Client: The target is the nucleotide exchange factor GrpE from Kitasatospora, a partner of the Hsp70 chaperone DnaK. The binder covers a mostly helical surface, with an oily strip running between charged residues. The sequences are these.

Target: MAHSAGDGEGPNSGPDEDLRRLKAEYDNYRRRVHRDRLAVREIAVSNVLARLLPVLDALDRARAAGEVVDGFGAVADLLESELGALGLQSFGEPGEAFDPVLHLAVGYTRSAVVTGPICIEVVRAGYRVGGQMLRPAEVVVAEPPSGPD

Starting binder: SLTIEEIPALEKLLLQYEIEYDIIESILNKVIKKMGGSKDKHSIKIANMIAKVLSETQQKVDKVKALL

This is the structural model for those sequences.
Amino acid sequence: MAHSAGDGEGPNSGPDEDLRRLKAEYDNYRRRVHRDRLAVREIAVSNVLARLLPVLDALDRARAAGEVVDGFGAVADLLESELGALGLQSFGEPGEAFDPVLHLAVGYTRSAVVTGPICIEVVRAGYRVGGQMLRPAEVVVAEPPSGPD
Amino acid sequence: SLTIEEIPALEKLLLQYEIEYDIIESILNKVIKKMGGSKDKHSIKIANMIAKVLSETQQKVDKVKALL
């Protein structure tokens, strides 16, 4: 650490200066430990949640078939609530503006009723946890008709 | 290469990872238990899929611990 200009042209190890230096080192250590712990938590959560994406896809298929009802429905809701509390977010809904950062276009169609690229169908949901994307949403994009100009 | 000071720091980070994994595992085991009580074929399939993910992840955690 660079010292400010002043009365110290060399190390000053008086008792008050020693105590300030020790406190600064302890505070730096505490910040590093806290940052490392948050990073480890993020890795652990992301690793487990990435392995659970096929489970969430199975739930999506069951919902599309109308089979997420009664007791299964309540437990499916619990699972999704608990994963959400860990930071899991789904994305990719019909009607969203197409964003190549979030969406992977797996199909295109032309539509005179859109003014820009719109996700009209979600083939497979996208997921992220915190700021880390686990996978993009796979979508069908509707675009305005292209003219010769 | 690791020094005597670096070994405790690495061990601490690995223990922190195990603690975070154990929290996630506890949450998912609660969900598995509720799904297993349903007897519905979808709940049983989903519970089995989650249990497999936890078992495979625990095996990897155990292998890393054995290297310390």
């Amino acid at each position: 650490m660079a010292h400010s200009a002043g009365d110290g042209e060399g190390p000053n190890s008086g008792p008050d200066e020693d105590l300030r230096r020790l406190k600064a080192e302890y505070d730096n250590y505490r910040r590093r430990v806290h940052r490392d712990r948050l990073a480890v938590r993020e890795i652990a959560v992301s690793n487990v949640l990435a392995r659970l994406l096929p489970v969430l896809d199975a739930l999506d298929r069951a919902r599309a078939a109308g089979e997420v009802v009664d007791g299964f429905g309540a437990v499916a809701d619990l699972l999704e609530s608990e994963l959400g509390a860990l930071g899991l977010q789904s994305f990719g809904e019909p009607g969203e503006a197409f964003d190549p950062v979030l969406h992977l276009a797996v199909g295109y169609t032309r539509s005179a009723v859109v003014t820009g690229p719109i996700c009209i169908e979600v083939v497979r949901a996208g997921y992220r946890v915190g700021g880390q994307m686990l996978r993009p949403a796979e979508v069908v994009v509707a675009e305005p008709p292209s003219g010769p100009d | 290469s690791l020094t005597i000071e670096e070994i405790p720091a690495l061990e601490k980070l690995l223990l922190q990872y195990e603690i975070e994994y154990d929290i996630i595992e506890s949450i998912l085991n609660k969900v598995i238990k509720k799904m297993g009580g349903s007897k519905d074929k979808h709940s049983i399939k989903i519970a089995n899929m989650i249990a497999k993910v936890l078992s495979e992840t625990q095996q990897k955690v155990d292998k890393v611990k054995a290297l310390l």

What does that surface offer a binder?

Consultant: Oily side chains line the middle: Val40, Ile43, Val48, Leu52, Val55, Phe72, Leu79 and Leu86 of the target. Around them sit target arginines, among them Arg37, Arg41, Arg51 and Arg61, and the acids Glu67 and Glu82. The binder lays two helices across this. Everything here, structures and binding effects alike, is computed; nothing has been measured. Each step is compared with the baseline, meaning the best design so far.

Client: Step 1 is Ile27 to Val, on the binder's first helix. What does the mutation do?

Consultant: It is predicted to bind more weakly, so the baseline stays as it is. Ile27 rests against the target's Glu82 and Leu86. Val27 still meets Glu82 but no longer Leu86. The likely reason is size: the shorter side chain gives up an oily contact.

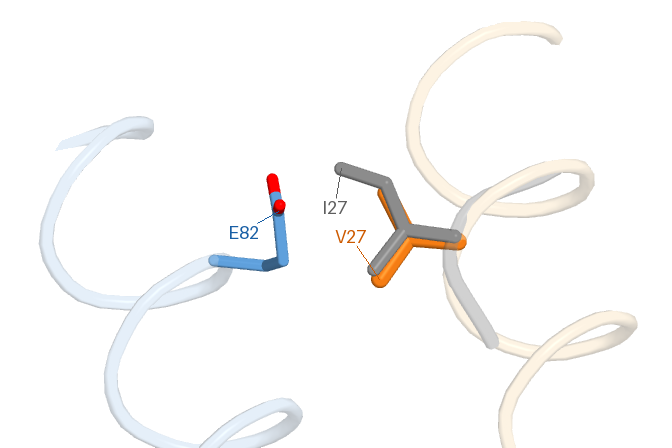
Ile27 to Val near target Glu82, with the old side chain in gray, the new one in orange, the target in blue, and the old binder laid onto the new pose. Dashes in these pictures mark polar contacts in a single prediction; the discussion ignores those that don't recur across predictions.

Client: Step 2 pairs two mutations on that helix, Ile27 to Asn and Lys30 to Val. How does the pair fare?

Consultant: Much more weakly bound, according to the prediction, and neither mutation is kept. Ile27 starts out against Glu82 and Leu86, while Lys30 has no lasting contact with the target. Afterwards the model cannot place either new side chain reliably. A polar Asn probably suits oily Leu86 poorly, but this step cannot divide the loss between the two mutations.

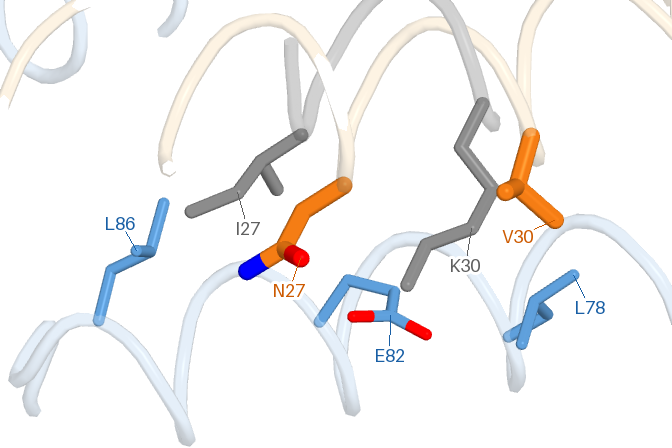
Ile27 to Asn and Lys30 to Val, shown with target Leu78, Glu82 and Leu86.

Client: Step 3 is Leu28 to Met, one position along from Ile27. Does it change anything?

Consultant: Binding is predicted to be about as tight as before, and the baseline keeps Leu28. The contacts do move: Leu28 sits against the target's Leu52, whereas Met28 reaches Leu79 and Leu83. One oily side chain replaces another and finds other oily neighbors, which may be why little is gained or lost.

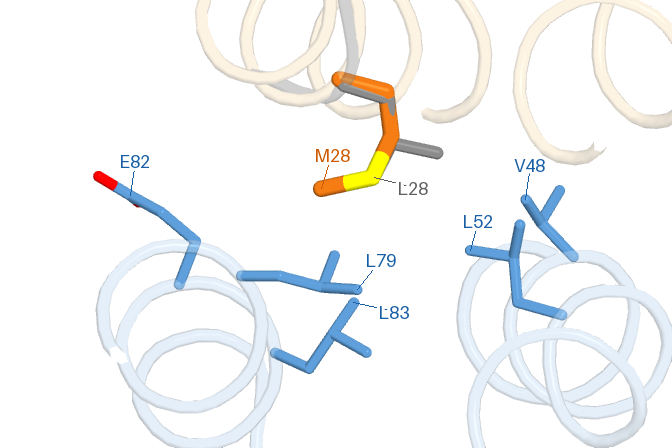
Leu28 to Met, shown with target Val48, Leu52, Leu79, Glu82 and Leu83.

Client: Step 4 moves to the second helix, with Lys60 to Ile. Lys60 lies close to the target's Arg51, so two positive charges are neighbors there. What happens without one of them?

Consultant: The mutant is predicted to bind more weakly, and Lys60 stays. Despite the matching charges, Lys60 lies along Arg51, and Ile60 only grazes it. The lost contact may matter more than the relief from repulsion, though that is an inference.

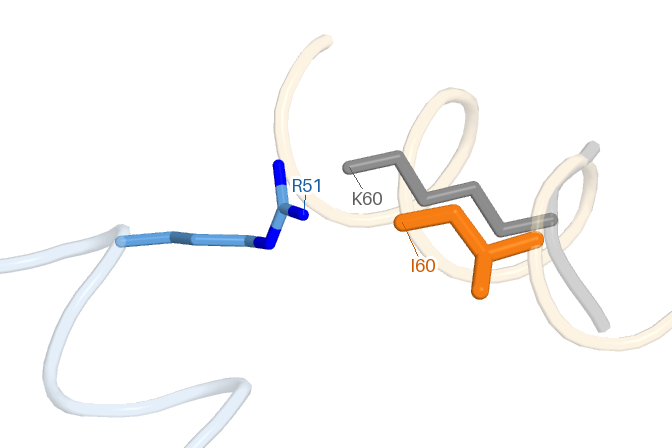
Lys60 to Ile beside target Arg51.

Client: Step 5 is Glu56 to Val, also on the second helix and also near Arg51. What is its effect?

Consultant: Weaker binding is predicted, and the baseline is unchanged. Glu56 makes only slight contact with Arg51, and the position of Val56 is too uncertain to interpret. Glu carries a negative charge that suits a nearby arginine and Val carries none, so the lost attraction is a plausible cause.

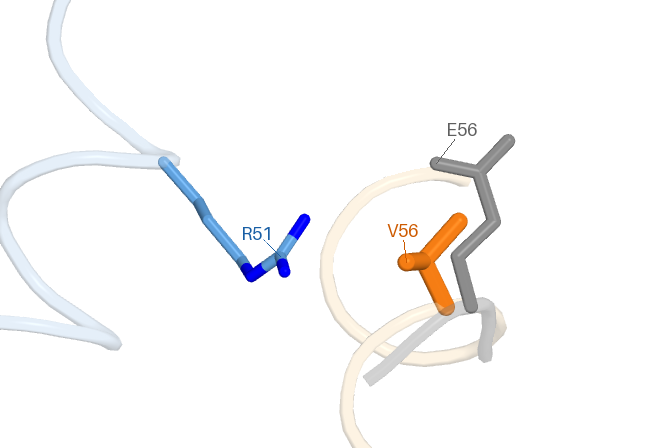
Glu56 to Val beside target Arg51.

Client: Step 6 takes Ile27 to Asn by itself, leaving Lys30 alone. How does that compare with the baseline?

Consultant: On its own, this mutation is still predicted to bind more weakly, so Ile27 remains. The contacts with Glu82 and Leu86 are replaced by a side chain the model cannot place dependably. Asn is polar, which probably fits poorly beside Leu86. The loss is smaller than for the pair in step 2, which hints that Lys30 to Val adds a cost of its own.

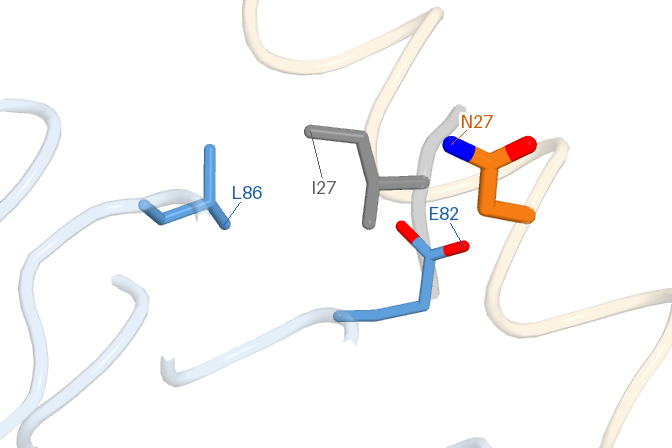
Ile27 to Asn, shown with target Glu82 and Leu86.

Client: Step 7 is Lys12 to Asp, near the start of the first helix. Does reversing the charge matter?

Consultant: Hardly: the prediction is for binding about as tight as the baseline's, which keeps Lys12. The lysine makes only marginal contact with the target's Tyr29 and Val33, and Asp12 has no lasting contact at all. With so little interaction to lose, a near-neutral result is unsurprising.

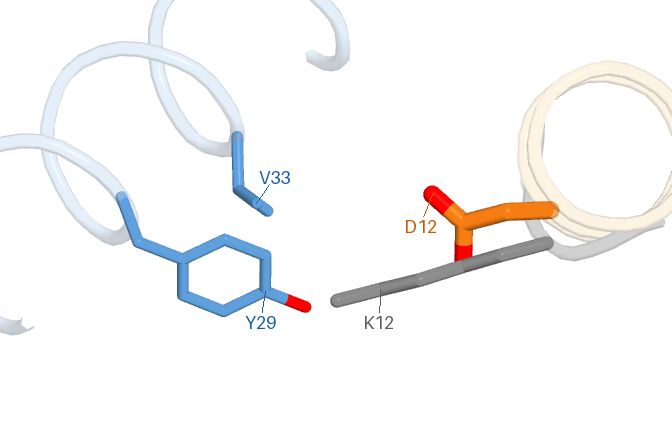
Lys12 to Asp, shown with target Tyr29 and Val33.

Client: Step 8 is Pro8 to Met, earlier still on the first helix. What does it do?

Consultant: No real change in binding is predicted, and Pro8 stays. Neither Pro8 nor Met8 holds a contact with the target. Met is flexible and oily, but here it appears to have no target surface within reach.

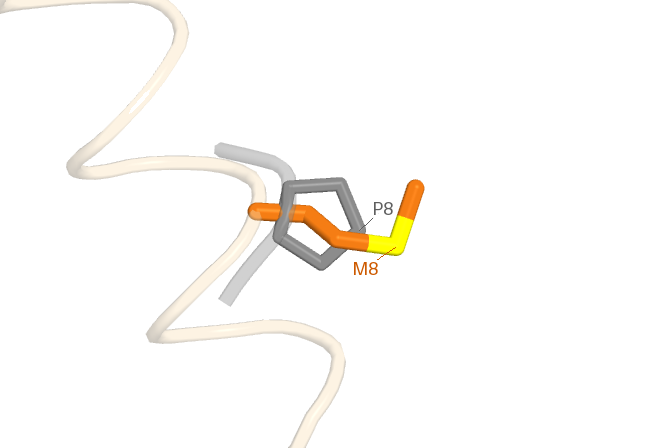
Pro8 to Met, with the old binder laid onto the new pose and no target residue close enough to draw.

Client: Step 9 returns to Lys12, this time to Arg, which keeps the positive charge. Is the result different from Asp?

Consultant: No, it too is predicted to bind about as tightly as the baseline, and Lys12 is retained. Arg12 loses the faint contact with Tyr29 and Val33, just as Asp12 does. Since either charge gives a similar result, position 12 probably lies too far out to have much influence.

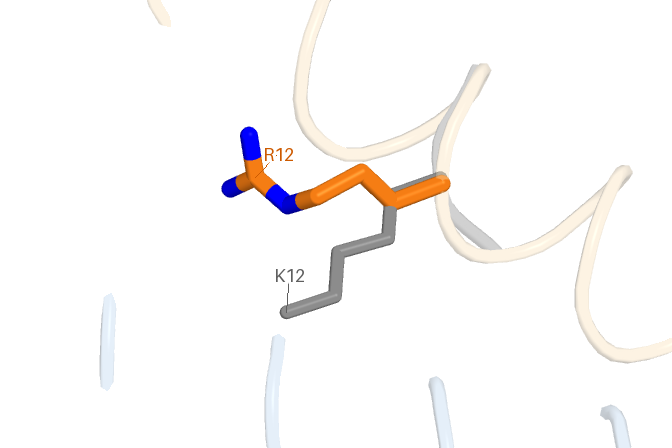
Lys12 to Arg, with the old binder laid onto the new pose and no target residue close enough to draw.

Client: Step 10 is His42 to Gln, at the start of the second helix. His42 hydrogen-bonds to the target's Glu67 and also touches Phe72. What becomes of that?

Consultant: Gln42 is predicted to bind more weakly, and His42 stays in the baseline. Yet Gln42 keeps the hydrogen bond to Glu67 and the contact with Phe72. Elsewhere, the binder's Ile24 loses its contact with Leu86. The local contacts do not explain the result; losing the aromatic ring beside Phe72 is one possible factor.

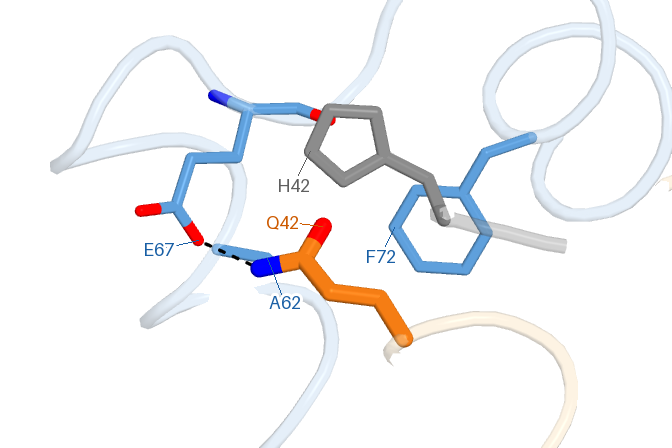
His42 to Gln, shown with target Ala62, Glu67 and Phe72.

Client: Step 11 combines Ile44 to Val and Val61 to Ile, both on the second helix. What does the pair do?

Consultant: Together they are predicted to bind more tightly, so both mutations enter the baseline. Neither position has a lasting contact with the target, before or after. The contacts therefore offer no explanation, and nothing here shows which mutation helps.

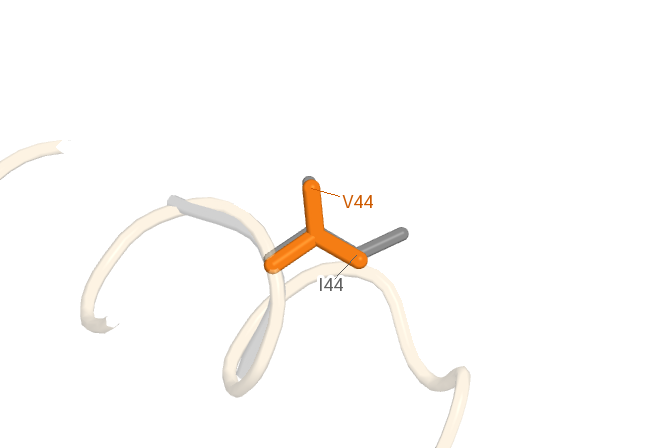
Ile44 to Val, with no target residue close enough to draw.

Client: Step 12 is Leu13 to Phe, on the first helix. In the current baseline Leu13 only brushes the target's Val40. What does the larger side chain do?

Consultant: Tighter binding is predicted, and Phe13 joins Val44 and Ile61 in the baseline. Phe13 settles against both Val40 and Ile43. A larger, aromatic side chain can cover more of this oily patch, which is the likely source of the gain. The binder's Asp40 also comes to rest against Phe72.

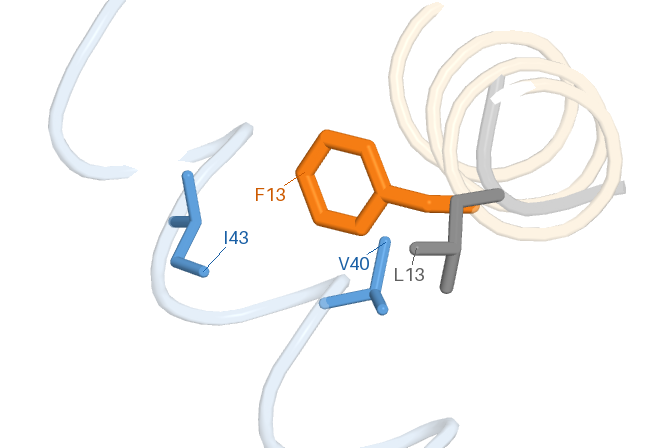
Leu13 to Phe, shown with target Val40 and Ile43.

Client: Step 13 is Lys65 to Glu, near the end of the second helix. Does this charge reversal register?

Consultant: Predicted binding is about the same, and Lys65 stays. Neither Lys65 nor Glu65 has a lasting contact with the target. The position seems too remote for its charge to count for much.

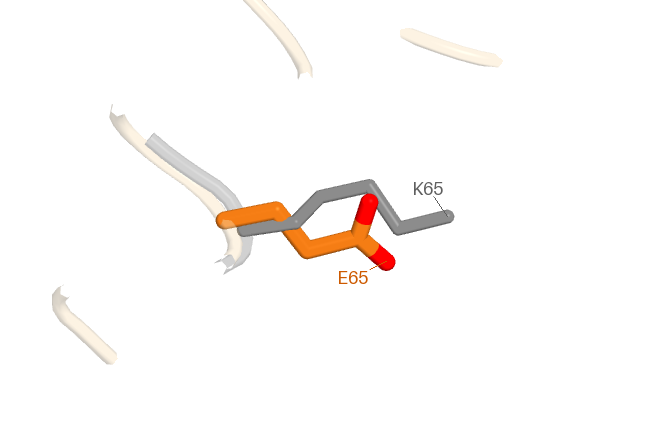
Lys65 to Glu, with no target residue close enough to draw.

Client: Step 14 comes back to His42, now to Asn. How does that fare?

Consultant: Asn42 is predicted to bind about as tightly as His42, which the baseline keeps. It holds the hydrogen bond to Glu67 and still touches Phe72. Elsewhere, Ile24 gains Leu86 while Gln16 loses Arg37. A small polar side chain seems able to serve Glu67 here, although Gln42 also keeps that bond and is predicted to be weaker, so the bond alone does not settle the matter.

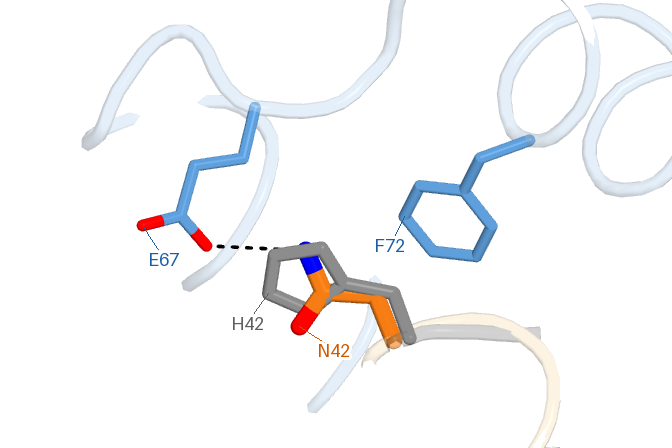
His42 to Asn, shown with target Glu67 and Phe72.

Client: Step 15 joins Glu20 to Arg on the first helix with Met49 to Ser on the second. Glu20 forms a salt bridge with the target's Arg37, and Met49 lies against Pro54, Val55 and Ala58. What is the outcome?

Consultant: A large loss of predicted binding strength, and neither mutation is kept. Arg20 gives up the salt bridge and sits near Arg41, like charge beside like charge. Ser49 keeps only a faint contact with Val55. Repulsion on one helix and a small polar side chain on the other may both contribute, but their shares cannot be separated.

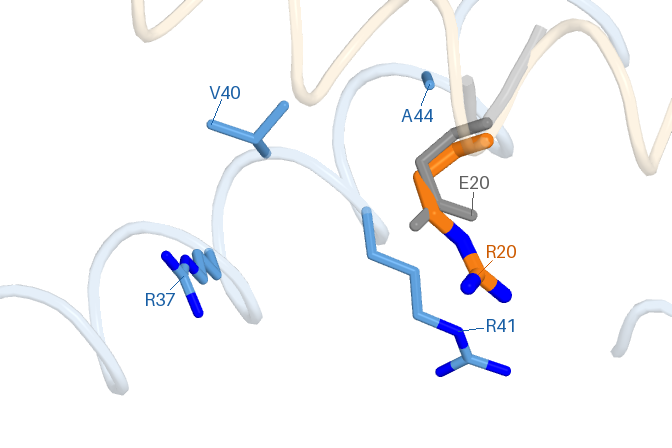
Glu20 to Arg, shown with target Arg37, Val40, Arg41 and Ala44.

Client: Step 16 combines Phe13 to Val with Glu56 to Asn. In the present baseline Glu56 forms a salt bridge with Arg51. What follows?

Consultant: The double mutant is predicted to bind more weakly, so Phe13 and Glu56 remain. Val13 just reaches Val40 and misses Ile43, while Asn56 has no lasting contact with the target. Less oily bulk and a lost charge pair both fit the result, without showing which weighs more.

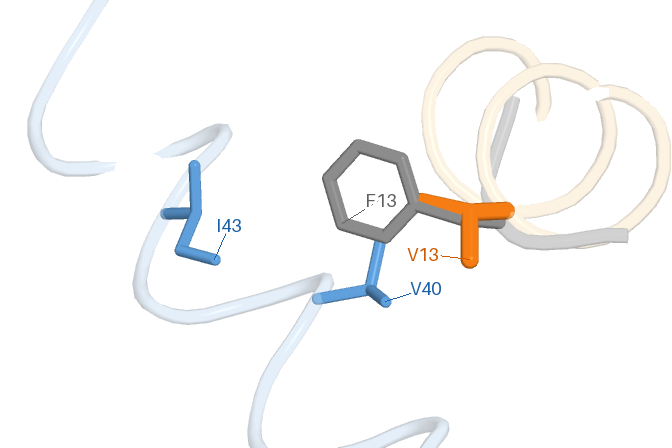
Phe13 to Val, shown with target Val40 and Ile43.

Client: Step 17 is Ile24 to Tyr, in the middle of the first helix. Ile24 nestles among Ala44, Val45 and Val48 of the target. Can a bulky aromatic take its place?

Consultant: Yes, with tighter binding predicted, and Tyr24 enters the baseline. It meets Val48 and Leu52 instead, and the whole pose shifts. Leu15 now touches Val40, Gln16 touches Ala44 and Ile19 touches Arg41, while Phe13 gives up Val40 and Ile43, and Gln16 gives up Arg37. The larger aromatic side chain probably favors this new arrangement, though the contacts alone do not show why it is better.

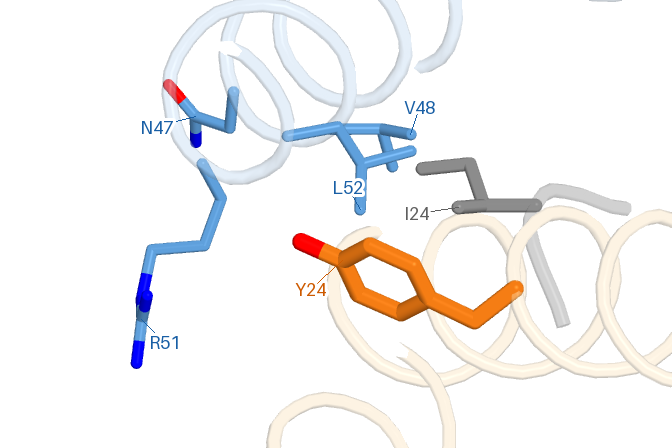
Ile24 to Tyr, shown with target Asn47, Val48, Arg51 and Leu52, with the old binder laid onto the new pose.

Client: Step 18 pairs Tyr24 to Val with Met49 to Phe. What does the model say?

Consultant: Weaker binding is predicted, and the baseline holds. Val24 touches Val45, Val48 and Leu86; Phe49 gains Leu52 and keeps Val55 but loses Pro54. The pose shifts again, so Phe13 regains Val40 and Ile43 while Leu15 loses Val40 and Ile19 loses Arg41. Losing the aromatic at position 24 may be part of the cause, but Phe49 is not tested alone.

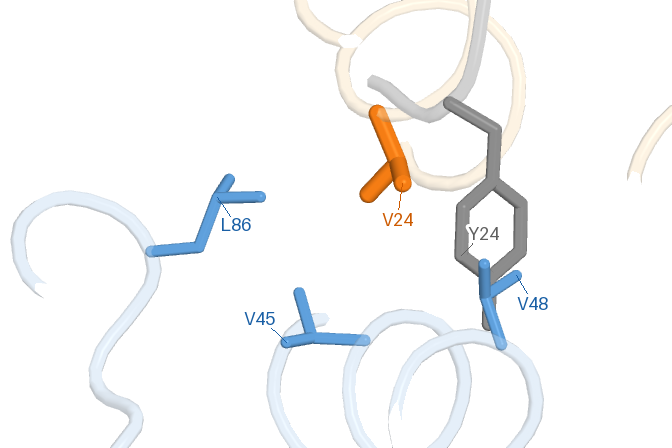
Tyr24 to Val, shown with target Val45, Val48 and Leu86, with the old binder laid onto the new pose.

Client: Step 19 pairs Tyr24 to Ile with His42 to Asp. Where does that lead?

Consultant: To much weaker predicted binding, with neither mutation kept. Ile24 returns to Ala44, Val45, Val48 and Leu86, and the pose moves with it. Asp42 still touches Phe72 but places a negative charge near Glu67, where His42 had a hydrogen bond. Step 17 already favors Tyr over Ile at position 24; repulsion at Glu67 probably adds to the loss, though Asp42 is not isolated.

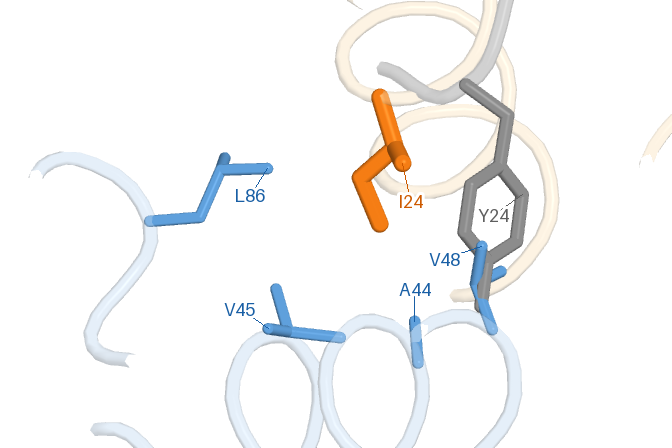
Tyr24 to Ile, shown with target Ala44, Val45, Val48 and Leu86, with the old binder laid onto the new pose.

Client: Which design stands at the end?

Consultant: The one from step 17, carrying Phe13, Tyr24, Val44 and Ile61. It is predicted to bind much more tightly than the starting design.

Final binder: SLTIEEIPALEKFLLQYEIEYDIYESILNKVIKKMGGSKDKHSVKIANMIAKVLSETQQKIDKVKALL

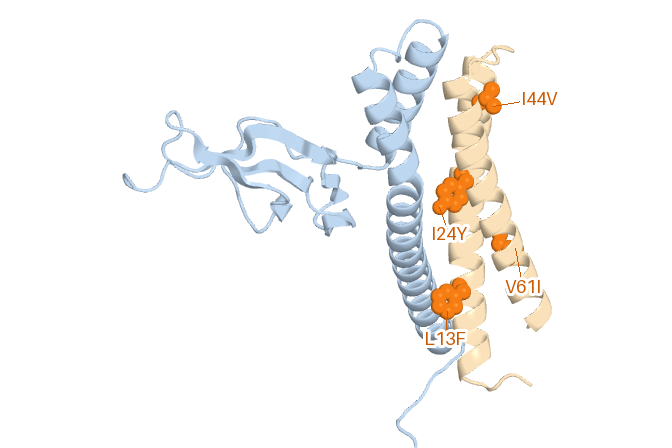
The whole final complex, with the target in pale blue, the binder in pale orange, and the side chains that differ from the start as orange spheres.

Client: What, then, does this target want from a binder?

Consultant: On the first helix, the predictions favor a large aromatic at position 24, against Val48 and Leu52. Phe13 is favored over Leu, but that test precedes the pose shift, after which Phe13 loses its oily contacts, so its value in the final pose is open. Position 27 prefers Ile to the shorter Val or polar Asn, again judged before the shift. Glu20 suits the arginine-rich edge, and in the final pose it hydrogen-bonds to Asn47; Arg there looks risky, though it is tested only alongside Ser49. Lys30 is worth keeping, since it ends in a salt bridge with Glu82.

On the second helix, position 42 needs a polar partner for Glu67: His or Asn serves, Gln is predicted to be weaker, and an acid is best avoided. An acid at position 56 suits Arg51, and Val there is predicted to cost binding. Lys60 is better kept than swapped for Ile. Met49 fits beside Pro54 and Val55, while Ser and Phe appear only in weaker pairs, so the case for Met is suggestive.

Positions 8, 12 and 65 tolerate the changes tried, so they offer little leverage. The gain from Val44 and Ile61 belongs to the pair and has no explanation in the contacts. Overall, the predictions favor oily bulk over the central strip, acids facing the arginines, and no acid beside Glu67.